# Side-chain chemistry at a minibinder interface with CheD

A surface that mixes exposed hydrophobic side chains with loop backbone poses a double problem: a binder must cover the nonpolar groups while leaving the amides and carbonyls among them with hydrogen-bond partners. The target here, a probable chemoreceptor glutamine deamidase CheD from Bacillota, presented such a surface, built mostly from loops. All structures were computed, and every statement about binding rests on a prediction for the modelled interface, with nothing measured.

Target sequence, possibly a single domain of the protein: MSQSIVIGISDYRFAKAPEVLVTYALGSCVGVCLYDKVTKVGGLSHIMLPDSTNFSNKDINRKKFADTAIVDLVQDMKKLGVGNNRLVAKIAGGAQMFEVQAGSKLGAIGERNIICVKQVLSQLRIPIIAEDTGLNFGRTQYFDLATGIMKIQSLNRRIEEF

Starting sequence of the 85-residue minibinder: LYVTREEAEDFLAKARKAFKQRVRDLGPNPTRKQLDIVLGLAINYLDILKSIIQLQDPGAYPDLDKAEFSQLIDDRMEEFRKAVQ

A model of the two together, with the target as the first chain:
């Protein structure tokens, strides 16, 4: 049985088949799987925040934000021979984990993450071919690089394949 | 994505309420794995707030002291860890 590569919050990893990538505790964060079926190279990014340009701090962790992490992950995957026009995406997460009052900026962070992830992928011309986002429950995201299948598991025992 | 002091305090309160409810929803004899999942979700949520506060420009909301709130968030994380040990 092959070992899973675990991706923590505000981090990403990439690898080749037959590795399995996993990230836990997707609440308002969005997990972005990228895949090239020809090379069977894939990556998983656990996005915490949407847009880095709202902060002026030079020492930001680029793996934390949708607008920097996804770009960096694509560049790193090119090191393993990924074709620019072959990447597809599968995404999950971005939940609203607790009741919020109207207008709450922090309560909408999951939705804002989803929007920014979609905008960045669109700018990179990477189609989203599977999506399990929003709602109000936490997710574990598995990405099997041998098959390109994303599996989503939650505490309510919902297991879905994408 | 800057937050005021009031918004940060509200988030901390709502995170505690949601954490307690999700632990209760596991039932009377939760497994260690179930507890770790609920704890991980709660810790990640608090880490989002901590990151936003640490990253926002100095002086954007002067009444929100970064060192004070980072400590409040760390204390809340420890409270959650102790609750499920």
């Amino acid at each position: 049985m092959s070992q899973s590569i675990v991706i923590g919050i505000s981090d990403y990893r990439f690898a080749k088949a037959p590795e399995v990538l996993v990230t836990y505790a997707l609440g308002s964060c969005v997990g972005v799987c990228l895949y090239d079926k020809v090379t069977k190279v894939g990556g998983l990014s656990h996005i915490m925040l949407p847009d880095s340009t709202n902060f002026s701090n030079k020492d930001i962790n680029r793996k934390k934000f949708a607008d920097t992490a996804i770009v960096d992950l694509v560049q790193d995957m090119k090191k393993l021979g990924v074709g620019n026009n072959r990447l597809v995406a599968k995404i999950a997460g971005g939940a609203q984990m607790f009741e919020v009052q109207a207008g709450s900026k922090l309560g909408a962070i999951g939705e804002r993450n989803i929007i920014c992830v979609k905008q960045v992928l669109s700018q990179l011309r990477i189609p989203i071919i599977a999506e399990d986002t929003g709602l109000n429950f936490g997710r574990t995201q598995y990405f099997d690089l041998a098959t390109g299948i994303m599996k989503i598991q939650s505490l309510n025992r919902r297991i879905e394949e994408f | 994505l800057y937050v005021t002091r009031e918004e940060a305090e509200d988030f901390l309160a709502k995170a505690r309420k949601a954490f307690k409810q999700r632990v209760r929803d596991l039932g009377p004899n939760p497994t260690r794995k179930q507890l770790d999942i609920v704890l991980g979700l709660a810790i990640n949520y608090l880490d989002i707030l901590k990151s936003i506060i640490q990253l926002q420009d100095p002086g954007a909301y002067p009444d929100l002291d970064k060192a004070e709130f980072s400590q409040l968030i760390d204390d809340r994380m420890e409270e959650f860890r102790k609750a499920v040990q």

The binder met the site with its N-terminal loop and two helices. Each candidate was made from the best design so far and compared with it. Changed positions always refer to the binder.

## The first helix and the target's hydrophobic loop

The first candidate changed F to M at position 11, in the first helix, and was predicted to bind far worse. The phenylalanine had lain against target F98 and L106, whereas methionine reached only L106. Polar contacts with target K105, N136 and S28 also disappeared. The flexible chain was probably a poor substitute for a ring that bridged the hydrophobic pair.

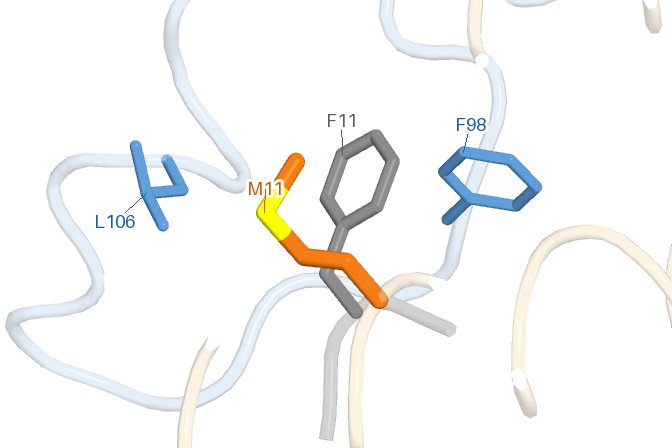
F to M at position 11 beside target F98 and L106, with the old side chain in gray, the new one in orange and target residues in blue. Throughout, dashed lines are the polar contacts of just the one model drawn; the text goes by what most predictions agree on, which may be fewer bonds.

## Along the second helix and its neighbours

Changing D to N at position 47 and L to W at position 55, both in the second helix, gave a candidate predicted to bind worse. Asparagine only grazed target M48, which aspartate had rested against. Tryptophan kept the leucine's contact with target F55 but exchanged F65 for N57, I60 and N61. The indole may have been too large for the leucine's place, although either change could have been responsible.

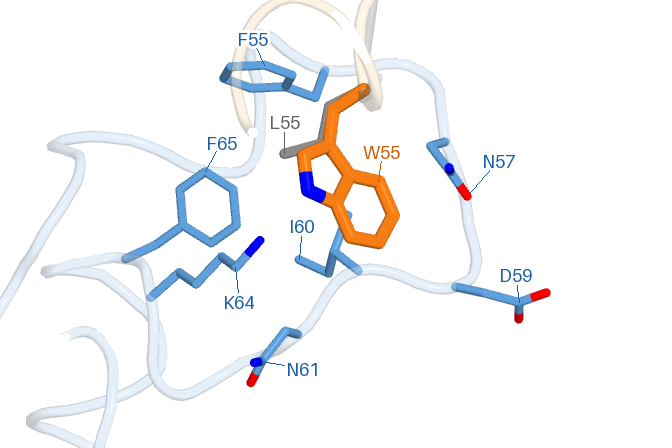
L to W at position 55, with target F55, N57, I60, N61 and F65.

With L to F at position 41 and L to N at position 49, again in the second helix, predicted binding was far worse. Phenylalanine retained target A25, M97 and G138 and added L26. Asparagine drew closer to target L106 and hydrogen-bonded to the G107 backbone. However, binder F11 and K14 both lost target F98, suggesting that the local gains came with a disturbance of the first helix.

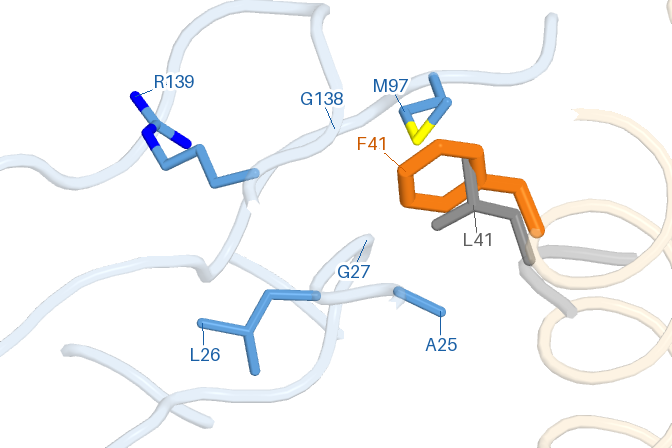
L to F at position 41, with target A25, L26, M97 and G138.

The next candidate combined F to H at position 11 with L to G at position 49, and it was predicted to bind far worse. Its placement on the target was too uncertain for contacts to be read. Histidine is more polar than the ring that had covered target F98 and L106, and glycine tends to destabilize helices, so either could plausibly have contributed.

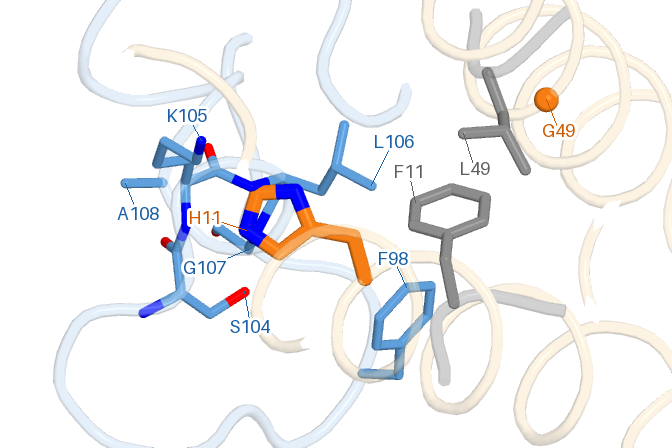
F to H at position 11 and L to G at position 49, overlaid on the earlier design's pose near target F98 and L106.

A single change of N to L at position 44, in the second helix, was predicted to worsen binding. Asparagine had touched target I9 and hydrogen-bonded to the backbone of A25. Leucine touched both residues but could not form that bond, and binder L41 lost target M97. The backbone group at A25 probably needed a polar partner more than added hydrophobic cover.

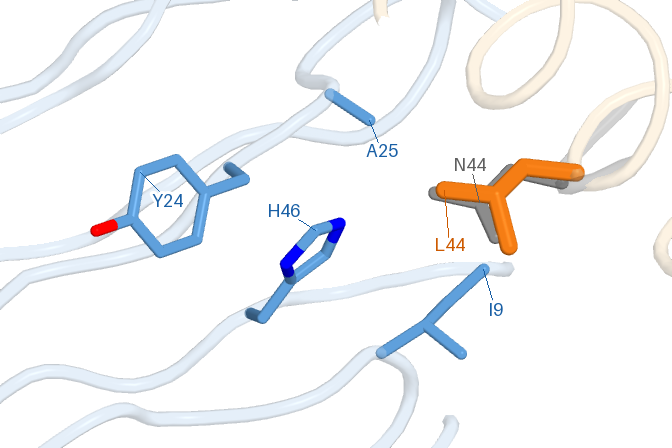
N to L at position 44, with target I9 and A25.

L to V at position 49, together with Q to L at position 56 in the loop after the second helix, was also predicted to bind worse. Valine settled against target L106 and leucine against target F55, where the original residues had made only glancing contact. Meanwhile, binder Y2 and E7 lost their polar links to target K105. The added nonpolar contact apparently did not offset the costs, which could also have included valine's low helix propensity.

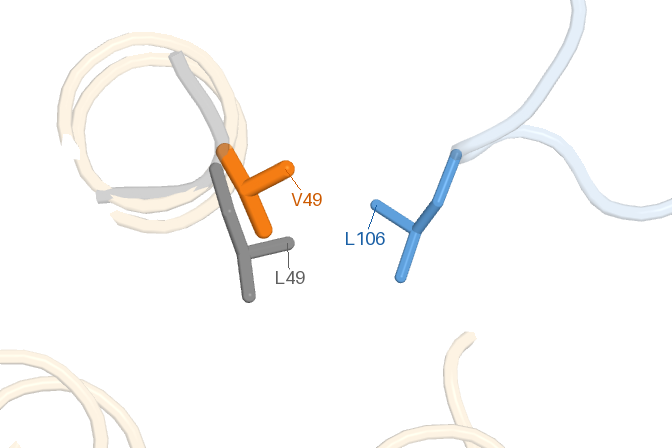
L to V at position 49, next to target L106.

Binding was predicted to be far worse after A to Y at position 15, in the first helix, and S to D at position 51, in the second. Serine had touched target M48 and hydrogen-bonded to K64; aspartate formed a salt bridge with K64 but left M48. Tyrosine pressed against target F98, which alanine had scarcely reached, while binder F11 and K14 lost it. Binder N44 also lost its bond to the target A25 backbone. The new ring may have crowded out its neighbours, but its effect was not separated from that of aspartate.

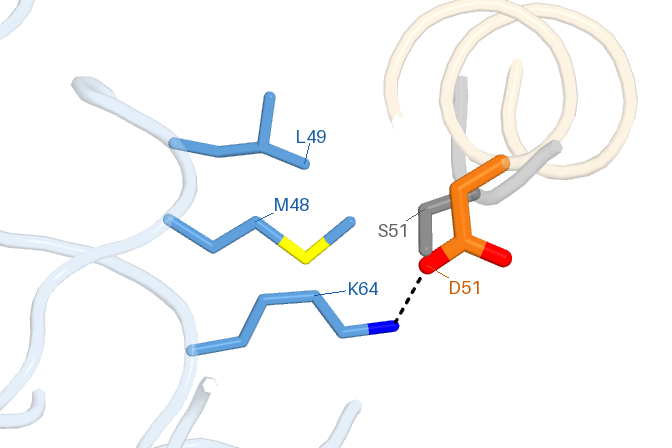
S to D at position 51, with target M48 and K64.

## Contacts near target F98 and A25

The change of F to L at position 11 left predicted binding about the same, and phenylalanine was retained. Unlike methionine, leucine reached both target F98 and L106. This suggested that bridging the pair mattered more than aromaticity. The binder E7 salt bridge to target K105 and the binder Y45 hydrogen bond to target S28 were lost here too, so their loss alone was unlikely to explain the earlier setbacks.

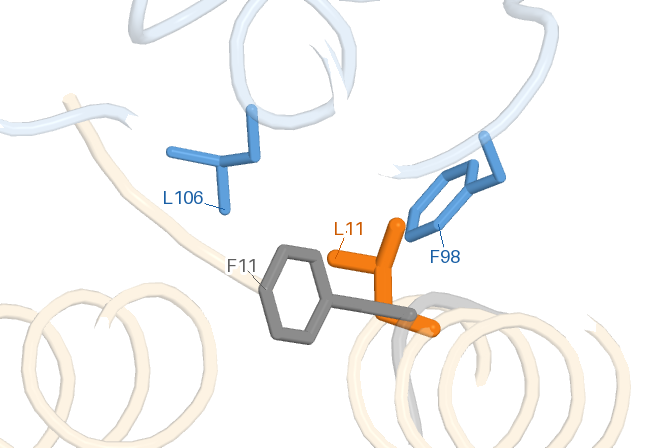
F to L at position 11, with target F98 and L106.

A candidate with N to R at position 44 was predicted to bind worse. Like leucine, arginine lay against target I9 and A25 without making the backbone hydrogen bond, and binder D47 lost target M48. Arginine can donate hydrogen bonds, so the likely advantage of asparagine was a short reach that placed its amide at the target backbone.

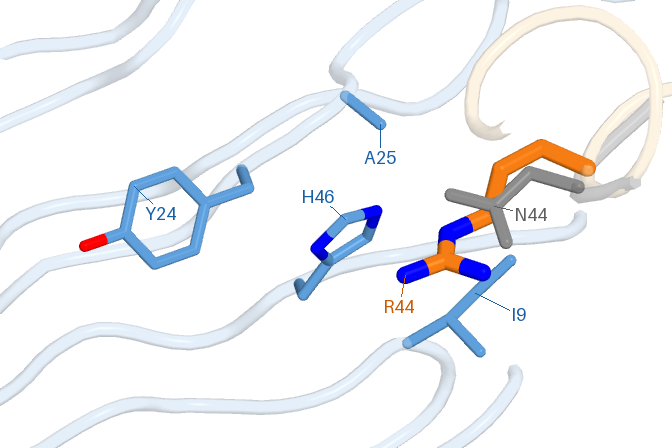
N to R at position 44, with target I9 and A25.

## The N-terminal loop and the second helix

L to M at position 1 and D to L at position 47 produced a candidate predicted to bind better, which became the best design so far. In the N-terminal loop, methionine exchanged the leucine's contact with target I109 for F55, K105 and R112. Leucine at position 47 only brushed target I9 and M48, but it removed a charge from that nonpolar neighbourhood. Binder E7 lost its salt bridge but met target S104, and binder D10 gained a hydrogen bond to the target Q101 backbone. Methionine's reach and the removal of the carboxylate were both plausible causes, and both changes were carried forward.

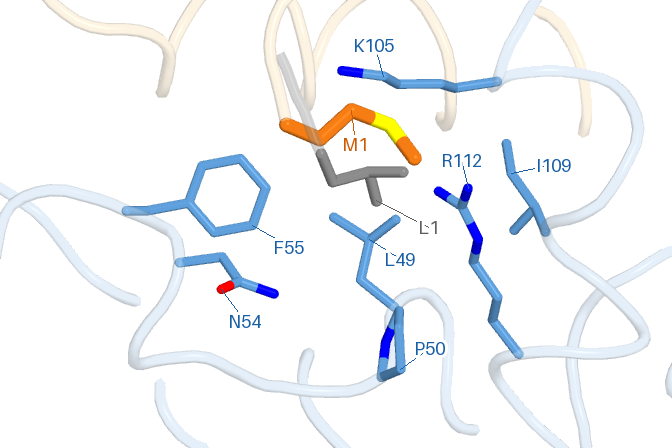
L to M at position 1, with target F55, K105, I109 and R112.

On this background, L to M at position 41 with L to F at position 55 was predicted to bind worse. Methionine preserved the contacts with target A25, M97 and G138. Phenylalanine stayed beside target F55 but left F65 for N57, I60 and K64, while binder S51 lost its packing against target M48 and K64. The resemblance to the tryptophan candidate suggested a poor fit for rings at position 55, although neither ring was tested alone.

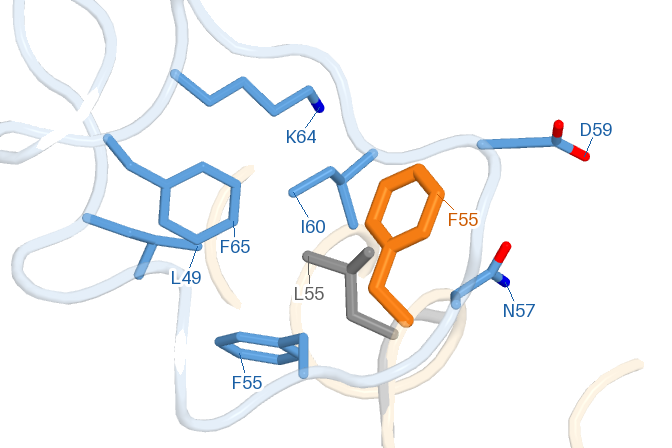
L to F at position 55, with target F55, N57, I60, K64 and F65.

## The region around target S28

Pairing L to Y at position 41 with Y to F at position 45 made little difference to predicted binding, and neither change was kept. The new tyrosine retained the leucine's contacts and added a hydrogen bond to the target G138 backbone, so a ring could be accommodated there. At position 45, in the second helix, removing the hydroxyl eliminated bonds to the backbone of target S28 and A95, leaving phenylalanine against F98 and L106. A gain at one position may have balanced a loss at the other.

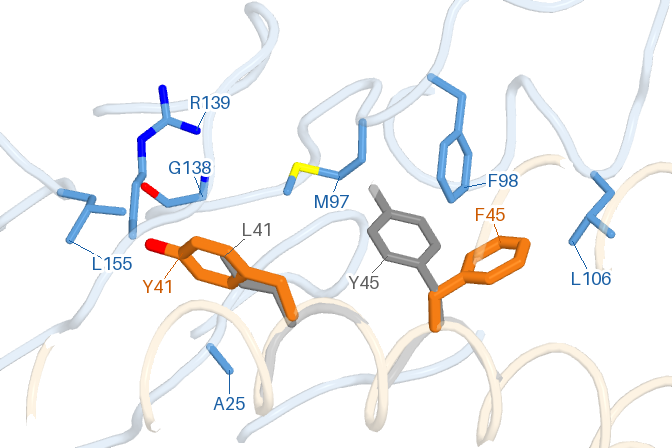
L to Y at position 41 and Y to F at position 45, with target A25, M97, F98, L106 and G138.

Changing only Y to E at position 45 gave a candidate that was predicted to bind better and replaced the best design so far. Tyrosine had hydrogen-bonded to the backbone of target S28 and A95. Glutamate gave up A95 but bonded to both the backbone and the side chain of S28, while staying in contact with M97 and F98. Binder E7 also regained its salt bridge to target K105. A carboxylate can accept hydrogen bonds from an amide and a hydroxyl at once, which probably suited this serine.

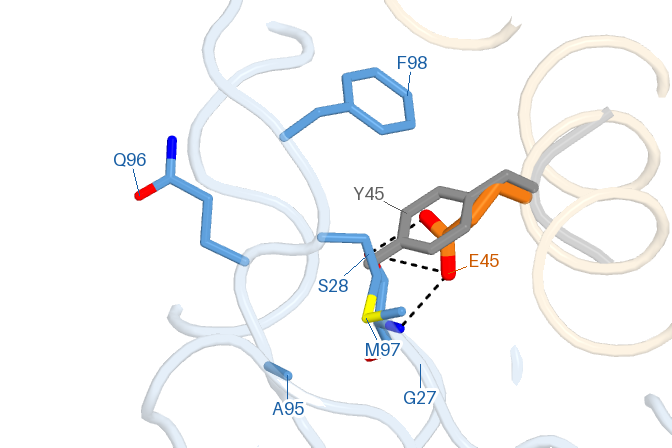
Y to E at position 45, with target S28, A95, M97 and F98.

## The edges of the helices

E to K at position 7 and A to V at position 18, both in the first helix, left predicted binding essentially unchanged and were not adopted. Glutamate's salt bridge and backbone hydrogen bond with target K105 gave way to lysine contacts with Q101 and S104. Valine touched target F98, as alanine had. Tolerance of the charge reversal suggested that the salt bridge contributed little, perhaps because water competed for it.

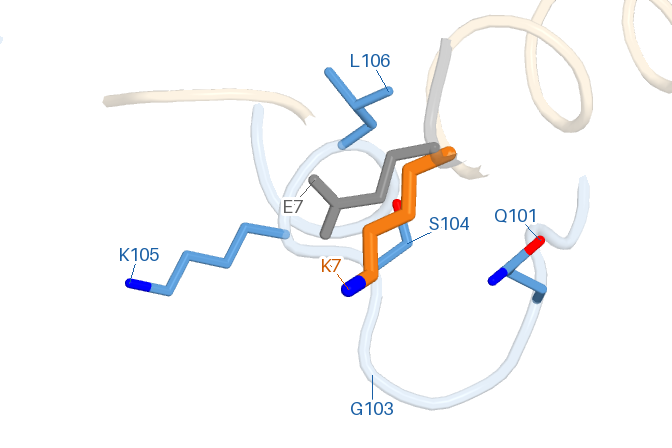
E to K at position 7, with target Q101, S104 and K105.

Predicted binding also stayed about level with E to F at position 6, near the start of the first helix. Both side chains rested against target Q101, and no other contact changed. This polar neighbour probably offered a ring little to bury, and glutamate was kept.

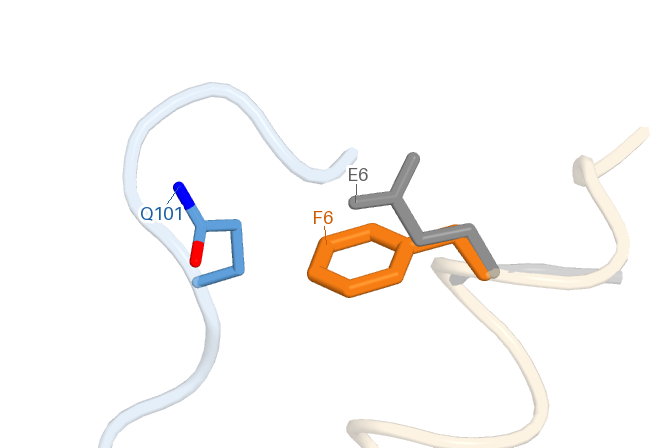
E to F at position 6, beside target Q101.

The candidate with L to I at position 55 was predicted to bind about as well as the best design so far, which kept its leucine. Isoleucine lost target N57 but held both F55 and F65. Because the rings tried here had each lost F65, the result was consistent with a preference for a medium-sized aliphatic side chain.

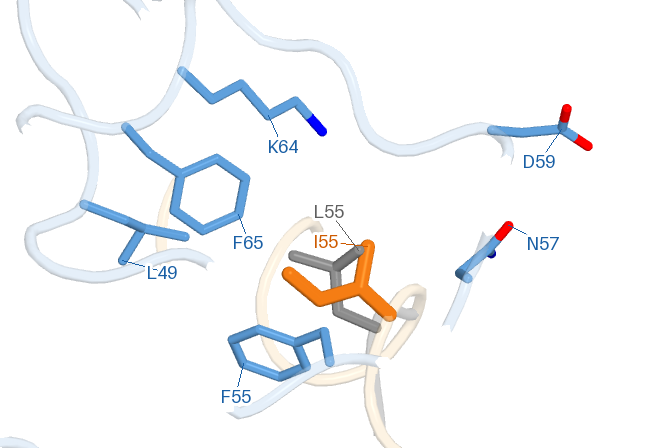
L to I at position 55, with target F55, N57 and F65.

K to A at position 14, combined with A to V at position 18, had no clear effect on predicted binding and was not carried forward. Both first-helix positions still touched target F98, although binder R22 lost its packing against target M97. The lysine's charged tip therefore seemed dispensable.

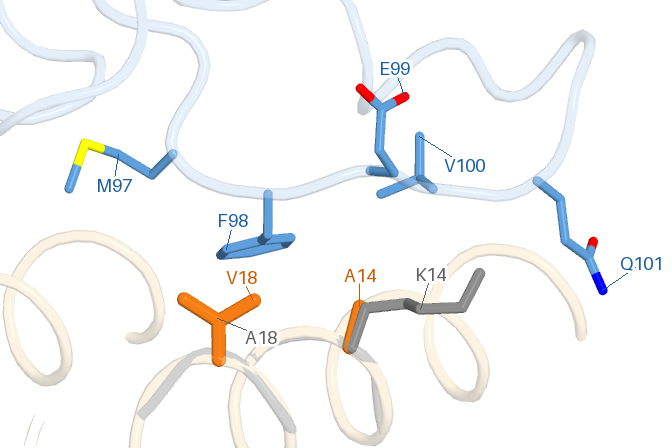
K to A at position 14 and A to V at position 18, with target M97 and F98.

## Polar contacts with target Q101 and S28

A candidate carrying D to K at position 10 and E to V at position 45 was predicted to bind worse. In the first helix, aspartate had hydrogen-bonded to the target Q101 backbone, whereas lysine found no lasting partner. Valine kept only target F98, giving up M97 and the bonds to S28. Binder E6 and E7 also lost contacts along the target loop from Q101 to K105. The outcome fitted a useful role for glutamate at position 45, but the change at position 10 could have shared the cost.

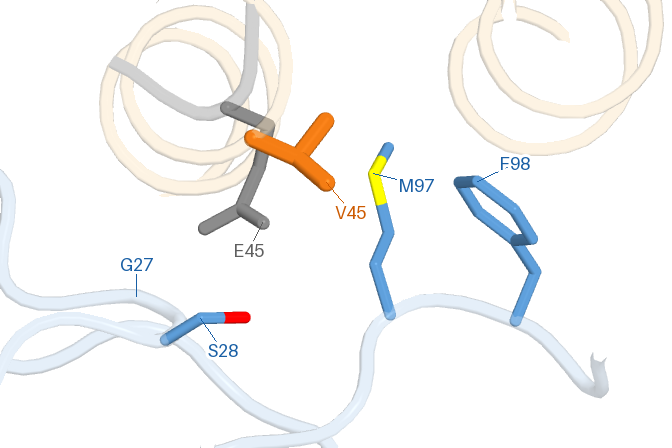
E to V at position 45, with target S28, M97 and F98.

## What the site asks of a binder

The best design overall carried L to M at position 1, Y to E at position 45 and D to L at position 47. It was predicted to bind far better than the starting design, with a confidently modelled interface.

Final sequence: MYVTREEAEDFLAKARKAFKQRVRDLGPNPTRKQLDIVLGLAINELLILKSIIQLQDPGAYPDLDKAEFSQLIDDRMEEFRKAVQ

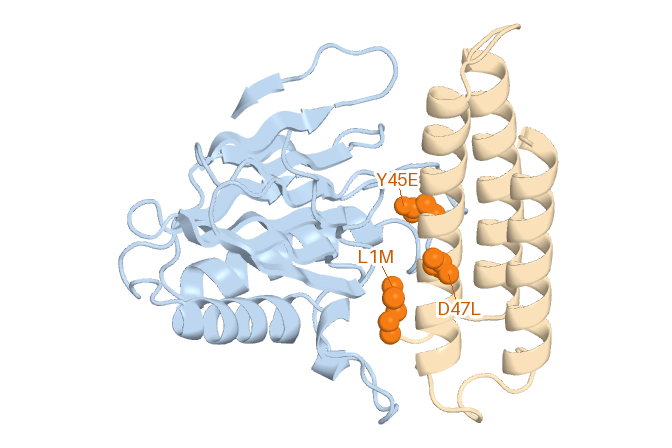
The whole final complex, with the target in pale blue, the binder in pale orange and side chains that differ from the start as orange spheres.

The predictions favored hydrophobic residues that spanned neighbouring target side chains: phenylalanine or leucine at position 11 across target F98 and L106, and leucine or isoleucine at position 55 across target F55 and F65. Between these patches and around them, they favored precisely placed polar groups, namely asparagine at position 44 for the target A25 backbone and glutamate at position 45 for target S28. Methionine at position 1 and leucine at position 47 were favored as a pair. Binder L41 over target A25, M97 and G138, R22 at the target M97 and N136 backbone, and S51 beside target K64 completed the main modelled contacts, though none was tested alone. Positions 6, 7, 14 and 18 tolerated the changes tried.

The predictions argued against methionine at position 11 and against leucine or arginine at position 44. Less certainly, because the changes came in pairs, they also discouraged rings at positions 15 and 55, aspartate at position 51, valine at position 45 and replacement of leucine at position 49. A new contact or salt bridge was no assurance of better predicted binding, particularly when the first helix lost its existing contacts with target F98.